The target is a bacterial DUF5615 domain-containing protein.

Target sequence: MARLYANENFPFPVVVALRKLGHDVLTSQDAGNAGRAVPDEEVLKFAIAQGRILLTINRKHFIKLHRVSAKHAGIIVCTYDPDFVGQANRIAVFLQTHAPLDNELIRINRPV

Starting nanobody, numbered sequentially along the chain: AVQLQASGGGFVQPGGSLRLSCAASGFTISTDNMGWFRQAPGKEREFVSYITSRRGIAYYADSVKGRFTISRDNSKNTVYLQMNSLRAEDTATYYCAKTSMRLYFVNEEDFDYWGQGTQVTVSS

In silico complex, binder last:
């Protein structure tokens, strides 16, 4: 399954659901980065160093970082969705059907 | 400067066909994902079709599946929308747009640049 890094503000219930689906999700709390106001540049560098796909709901700065350099294992930017299980399922379906995600910025929106 | 120029609209009878073109300048379409949207007067803009830069994977709104075909010609830096079996409800201004993101569930908010529209009118 995929190896992911969820940044600090990513909804934890989605992380739990992804783990139940068999994905290896490292959180910012697991990595000791929670509550430290880590800059988005360093968040991405950490994900790259770990060989993990970055998982976030914060699109603006990560779009800019991707435009500066696309060298990463993938960035998944989700629209916030209070249907946490549904969001985890959409992420999991995308991972299963569209890998590899290296060097890609992916936007996962809510279904219409 | 980035520009997208849509053309090929016009008047057509129901059941007819049109081919829209979206010519790009200021960037190469080989690096960007491209989409078509449409807006009828008094209605919200709606998704029509989307084609990825990698692998050329095409997506369509349910209302146009089987009738419309999106394609790209990287040598001409142009995206096309072939519209067959046109219906009155296809009457709209058609817009092309680009994004650097790969989209799952297409949302118009994620497109960076929009072309000028081209009018398609389907009437008997």
């Amino acid at each position: 399954m995929a190896r992911l890094y969820a940044n600090e503000n990513f909804p934890f219930p989605v992380v739990v659901a992804l783990r139940k689906l068999g994905h290896d999700v490292l959180t910012s709390q697991d990595a000791g980065n929670a509550g430290r106001a880590v800059p988005d540049e360093e968040v991405l560098k950490f994900a790259i160093a770990q060989g993990r796909i970055l998982l976030t709901i914060n699109r603006k700065h990560f779009i800019k970082l991707h435009r500066v350099s696309a060298k990463h294992a993938g960035i998944i930017v989700c629209t916030y969705d209070p249907d946490f299980v549904g969001q985890a399922n959409r992420i999991a379906v995308f991972l299963q059907t569209h890998a590899p995600l290296d060097n890609e910025l992916i936007r996962i929106n809510r279904p219409v | 400067a980035v520009q997208l120029q849509a053309s090929g609209g016009g008047f057509v009878q129901p059941g007819g066909s049109l081919r829209l073109s979206c010519a790009a300048s200021g960037f190469t379409i080989s690096t960007d994902n491209m989409g078509w949207f449409r807006q009828a007067p008094g209605k919200e803009r709606e998704f029509v079709s989307y084609i990825t830069s990698r692998r050329g994977i095409a997506y369509y709104a349910d209302s146009v599946k089987g009738r419309f075909t999106i394609s790209r010609d990287n040598s001409k830096n142009t995206v096309y929308l072939q519209m067959n079996s046109l219906r009155a409800e296809d009457t709209a201004t058609y817009y092309c747009a680009k994004t650097s993101m790969r989209l799952y569930f297409v949302n118009e908010e994620d497109f960076d640049y929009w072309g000028q529209g081209t009018q398609v009118t389907v009437s008997s």

All structures and outcomes described here are computed predictions, and none has been measured in an experiment.

Problem. What does the replacement R54F, in the binder's CDR2, do to predicted affinity?

Solution. Predicted affinity falls. Arg54 rests against the target's Glu104 and forms a salt bridge with it, whereas Phe54 cannot be placed reliably. Losing the charge pair is a plausible cause, and the starting design remains the parent sequence.

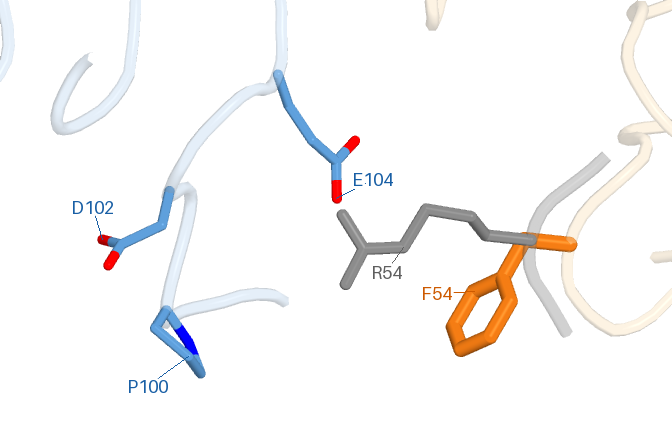
R54F is shown near target Pro100, Asp102 and Glu104, with the old side chain gray, the new one orange and target residues blue. In every panel, a dashed line is a polar contact in that particular model; only those that persist from model to model count as bonds in the text.

Problem. How does M101W, in CDR3, compare with the parent sequence?

Solution. The mutant comes out ahead in the prediction. Met101 lies against target Ile63, Leu105 and Arg107, and Trp101 keeps these while also reaching Arg59, Val77 and Ile106. The broad indole probably fills this largely nonpolar site more completely. Among other shifts, binder Ser100 gains a hydrogen bond to target Arg67, while binder Lys98 comes near that same positive charge. M101W joins the parent sequence.

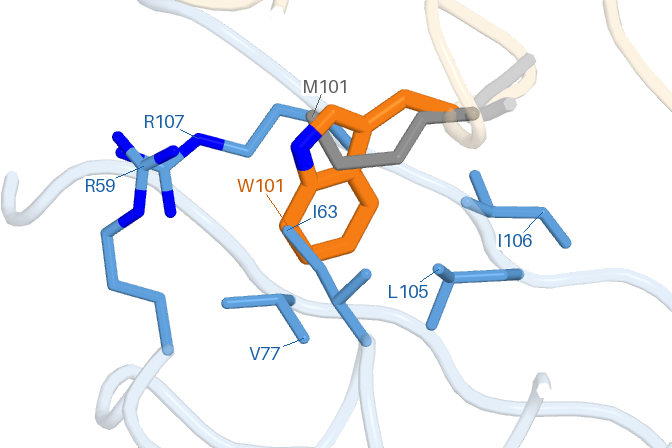
M101W is shown among target Arg59, Ile63, Val77, Leu105, Ile106 and Arg107.

Problem. S100E puts an acidic side chain into CDR3. What follows?

Solution. The modelled interaction is about as strong as before. The hydrogen bond from Ser100 to target Arg67 gives way to packing and a salt bridge, and binder Lys98 no longer sits near that arginine. These apparent gains do not explain the flat result. Ser100 stays.

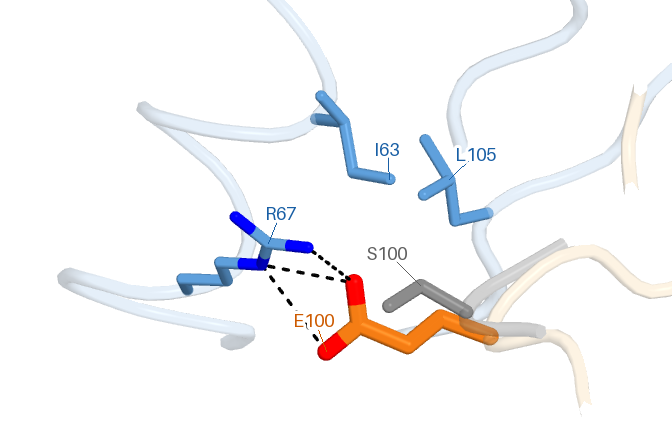
S100E appears with target Ile63, Arg67 and Leu105.

Problem. How does the CDR3 mutant Y104P fare?

Solution. It is computed to be strongly unfavorable. Tyr104 packs against target Arg90, Phe94, His98 and Ile108, and its backbone hydrogen-bonds to the backbones of Arg107 and Asn109. The proline has no dependable modelled position. Since it lacks both an amide hydrogen and an aromatic ring, it probably disrupts backbone pairing and packing together.

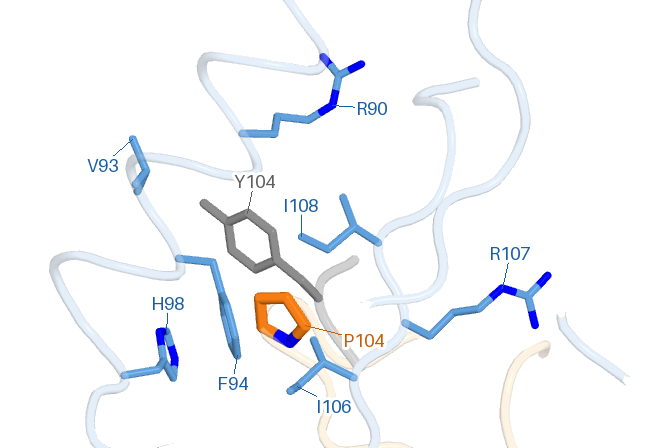
Y104P is drawn with target Arg90, Phe94, His98, Arg107 and Ile108.

Problem. What is the effect of Y59R, in CDR2?

Solution. The modelled interaction gets weaker. Binder Tyr59 only grazes target His98, while the new arginine makes a hydrogen bond to it. The contacts do not account for the decline, but they show that an added hydrogen bond need not improve a design. Tyr59 is retained.

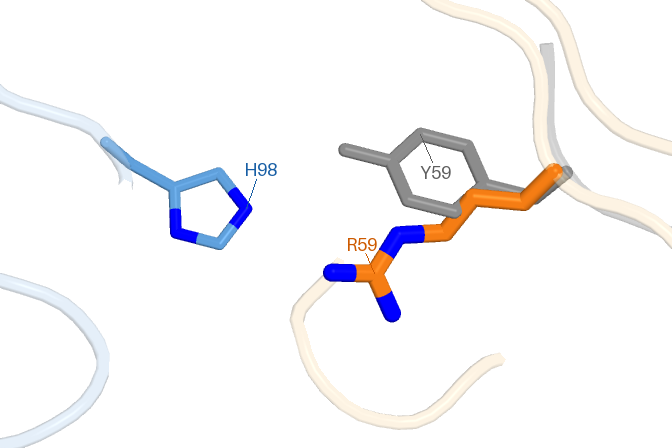
Y59R is shown beside target His98.

Problem. Y104L exchanges an aromatic CDR3 side chain for an aliphatic one. Where does this mutant stand?

Solution. It comes out behind in the prediction. Leu104 preserves the backbone bonds to target Arg107 and Asn109 and still touches Phe94 and Ile108, but no longer reaches Arg90 or His98. Binder Arg102 picks up contact with target Ile106, apparently without compensating. Hydrophobic character alone seems a poor substitute for the reach of tyrosine.

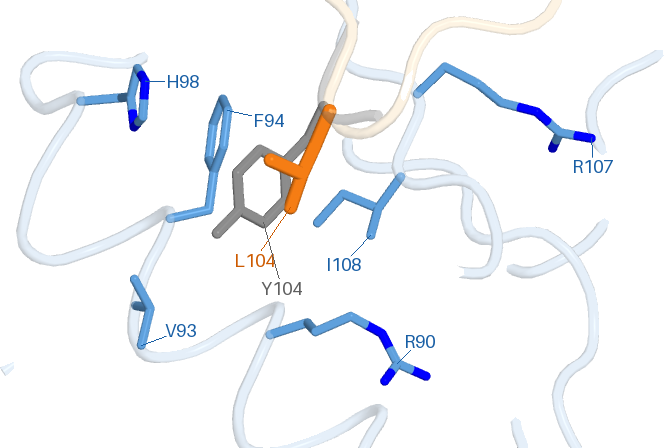
Y104L appears among target Arg90, Phe94, His98 and Ile108.

Problem. What happens with a long, positively charged side chain at that position, in Y104R?

Solution. Predicted affinity falls sharply. Like leucine, Arg104 keeps the backbone pairing and contact with target Phe94 and Ile108 while losing Arg90 and His98. The drop comes despite new hydrogen bonds from binder Arg55 to the target backbone. Contacts alone do not explain why arginine does worse than leucine, though a positive charge on a nonpolar patch near target Arg90 may be costly.

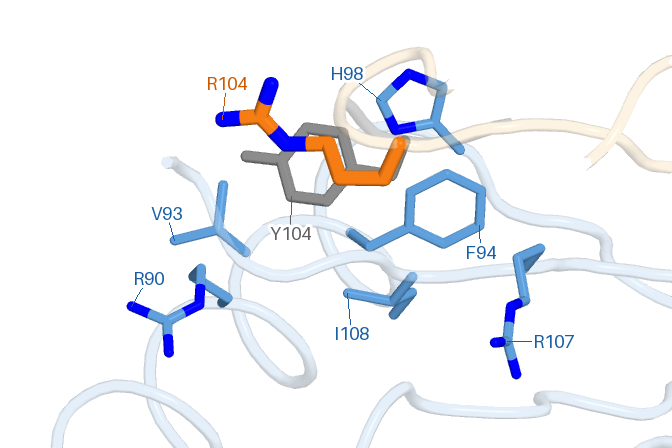
Y104R is pictured with target Arg90, Val93, Phe94, His98 and Ile108.

Problem. Does E109L, in CDR3, change the prediction?

Solution. Predicted affinity is essentially unchanged. Binder Glu109 only brushes target Arg59, and the leucine makes no lasting contact with the target. The position appears to contribute little, and the parent sequence keeps its glutamate.

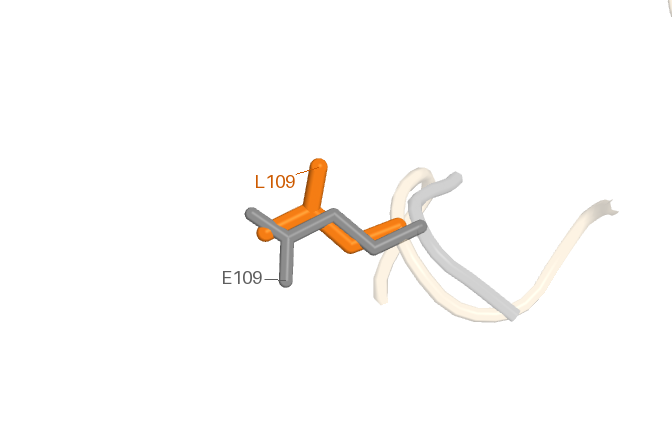
E109L is shown with no target residue near enough to be drawn.

Problem. D32N turns a CDR1 carboxylate into an amide. What is the result?

Solution. The mutant comes out roughly level in the prediction and is not adopted. Asp32 forms a salt bridge with target Arg67, whereas Asn32 has no stable partner on the target. Arg67 also loses its hydrogen bond with binder Ser100 and its closeness to the like charge of binder Lys98. These effects may cancel, or the bridge may be worth little.

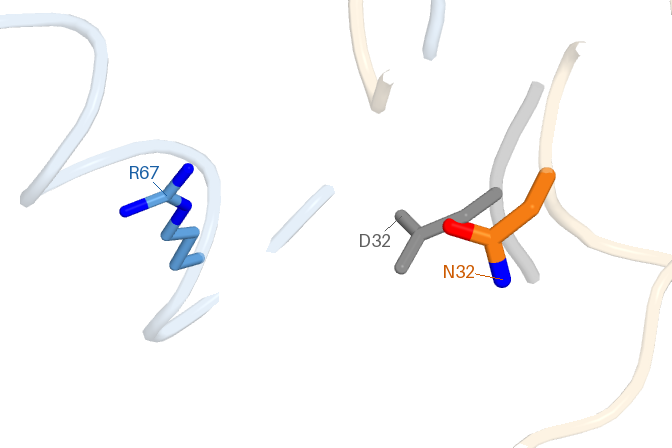
D32N is drawn beside target Arg67.

Problem. How does Y104N, a small polar replacement in CDR3, perform?

Solution. It is computed to be unfavorable. Asn104 still touches target Phe94 and Ile108 and pairs with the backbone of Arg107, but its bond to the Asn109 backbone now comes from the side chain. Its contacts with target Arg90 and His98 are gone, and binder Phe105 also leaves Arg90. As with leucine and arginine, the missing ring is a likely cause, so Tyr104 remains.

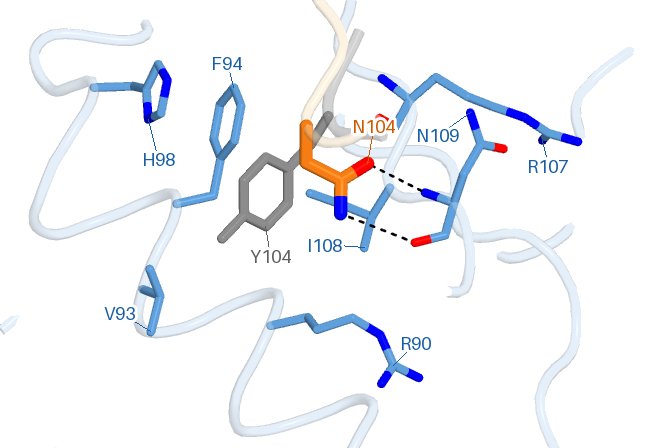
Y104N is shown with target Arg90, Phe94, His98, Arg107, Ile108 and Asn109.

Problem. What does D32M, a flexible nonpolar replacement in CDR1, do?

Solution. Computed affinity holds about steady. Met32 gives up the salt bridge to target Arg67 and finds no consistent contact. Elsewhere, binder Arg54 packs against target Glu104 and binder Tyr59 bonds to target His98. The bridge again looks dispensable, but the parent sequence is left as it is.

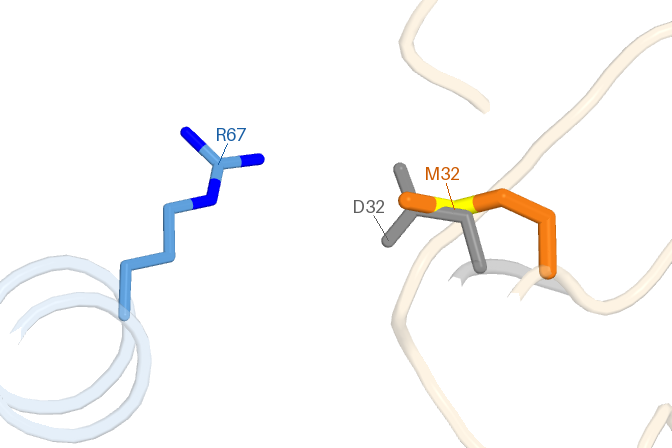
D32M appears next to target Arg67.

Problem. How does the prediction respond to W101K, in CDR3?

Solution. The modelled interaction gets much weaker. Trp101 contacts target Arg59, Ile63, Val77, Leu105, Ile106 and Arg107, while no reliable placement emerges for Lys101. A slender cation is presumably ill suited to a hydrophobic site flanked by arginines. Trp101 is kept.

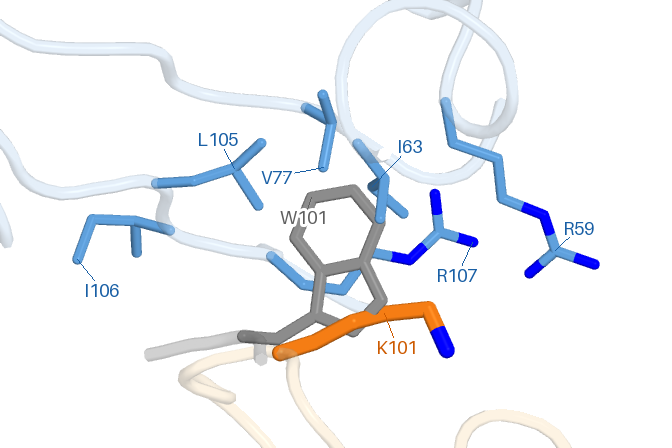
W101K is drawn among target Arg59, Ile63, Val77, Leu105, Ile106 and Arg107.

Problem. R54N places a shorter, neutral side chain in CDR2. How does it compare?

Solution. This mutant comes out behind in the prediction. In the current parent sequence, Arg54 bonds to the backbones of target Asp102 and Asn103, leans on Asn103 and forms a salt bridge with Glu104. Asn54 scarcely reaches Glu104, and binder Tyr104 loses touch with target His98. Together with R54F, this suggests that the length and charge of arginine matter here.

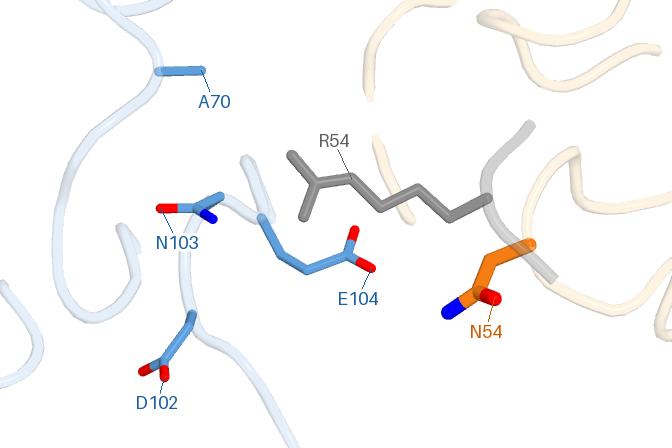
R54N is shown near target Asp102, Asn103 and Glu104.

Problem. D110E lengthens an acidic CDR3 side chain by one methylene. What does that do?

Solution. Predicted affinity falls. Asp110 forms salt bridges with target Arg59 and Arg107 and a hydrogen bond with Asn109. Glu110 keeps the bridges but loses the hydrogen bond, and binder Tyr104 loses both its backbone bond to target Asn109 and its contact with His98. The extra length seems to disturb the local geometry even though charge is conserved, and Asp110 stays.

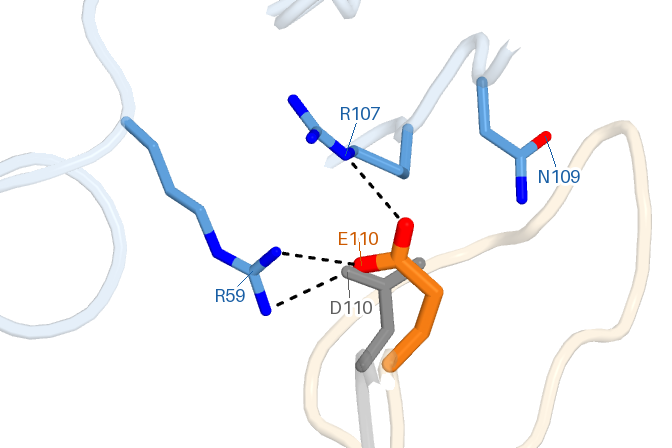
D110E appears with target Arg59, Arg107 and Asn109.

Problem. What is the outcome of D32Y, an aromatic replacement in CDR1?

Solution. It is computed to be favorable. The salt bridge from Asp32 to target Arg67 disappears, and Tyr32 makes no persistent target contact in this mutant, so the contacts leave the gain unexplained. Removing the charge is unlikely to be enough, because asparagine and methionine made little difference. D32Y enters the parent sequence alongside M101W.

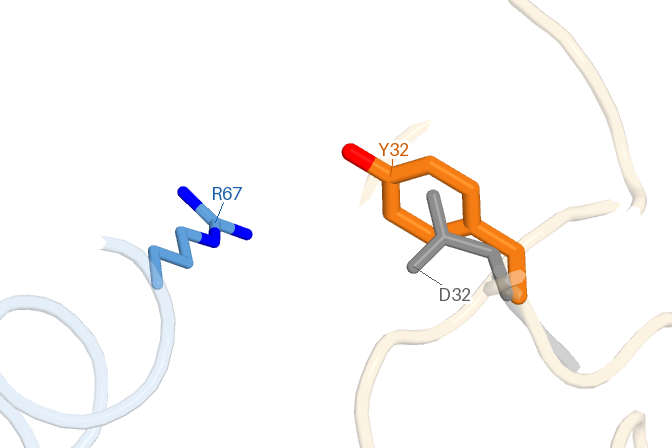
D32Y is pictured beside target Arg67.

Problem. How does R102W, in CDR3, affect the modelled interaction?

Solution. The modelled interaction gets stronger. Arg102 touches target His98, bonds to its backbone and forms a salt bridge with Glu104. Trp102 instead lies against target Phe94, His98, Glu104 and Ile106, preserving the backbone pairing with Leu105 and Arg107. Binder Arg55 gains hydrogen bonds to the backbones of target His98 and Pro100, while binder Arg54 and Tyr104 lose contacts with target Asp102 and His98, respectively. Broader nonpolar packing probably outweighs the losses, and R102W is carried forward.

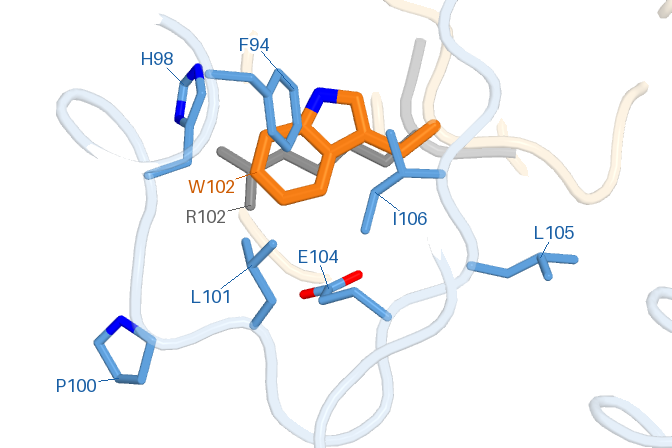
R102W is shown among target Phe94, His98, Glu104, Leu105 and Ile106.

The best design combines M101W, D32Y and R102W, and comes out far ahead of the starting nanobody in the prediction.

Its sequence is: AVQLQASGGGFVQPGGSLRLSCAASGFTISTYNMGWFRQAPGKEREFVSYITSRRGIAYYADSVKGRFTISRDNSKNTVYLQMNSLRAEDTATYYCAKTSWWLYFVNEEDFDYWGQGTQVTVSS

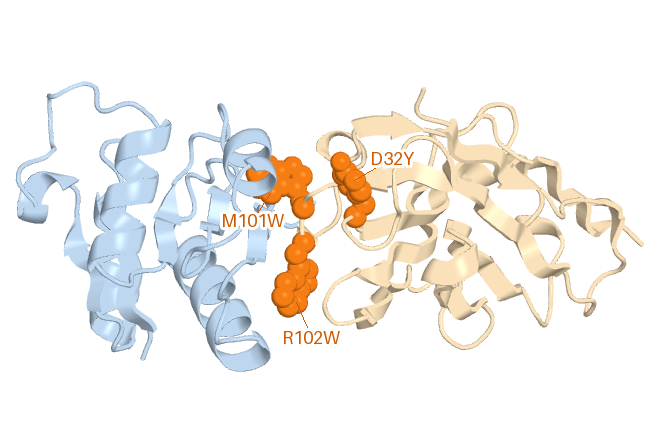
The whole final complex is shown with the target pale blue, the binder pale orange and the side chains that differ from the start as orange spheres.

The predictions favor a binder whose CDR3 pairs its backbone with target Leu105, Arg107 and Asn109 and covers the neighboring surface with large aromatic side chains. Binder Trp101 occupies the site around target Ile63 and Val77, Trp102 covers target Phe94 and Ile106, and Tyr104 spans target Arg90, Phe94 and Ile108. Binder Leu103 and Phe105 extend this packing, although neither is varied here.

Around that core, the predictions favor a short acid at binder position 110, facing target Arg59 and Arg107, and arginine at binder position 54, which joins binder Arg55 in pairing with target Glu104. Tyrosine is preferred at binder position 32 and rests on target Arg67 in the final model, though the reason for its benefit remains uncertain.

The computed results argue against lysine at binder position 101, arginine at 59, a longer acid at 110, and giving up Arg54 or Tyr104, especially exchanging the latter for proline or arginine. An extra salt bridge or hydrogen bond at the periphery brings no dependable predicted gain, whereas wider aromatic packing with intact backbone pairing is favored at both 101 and 102.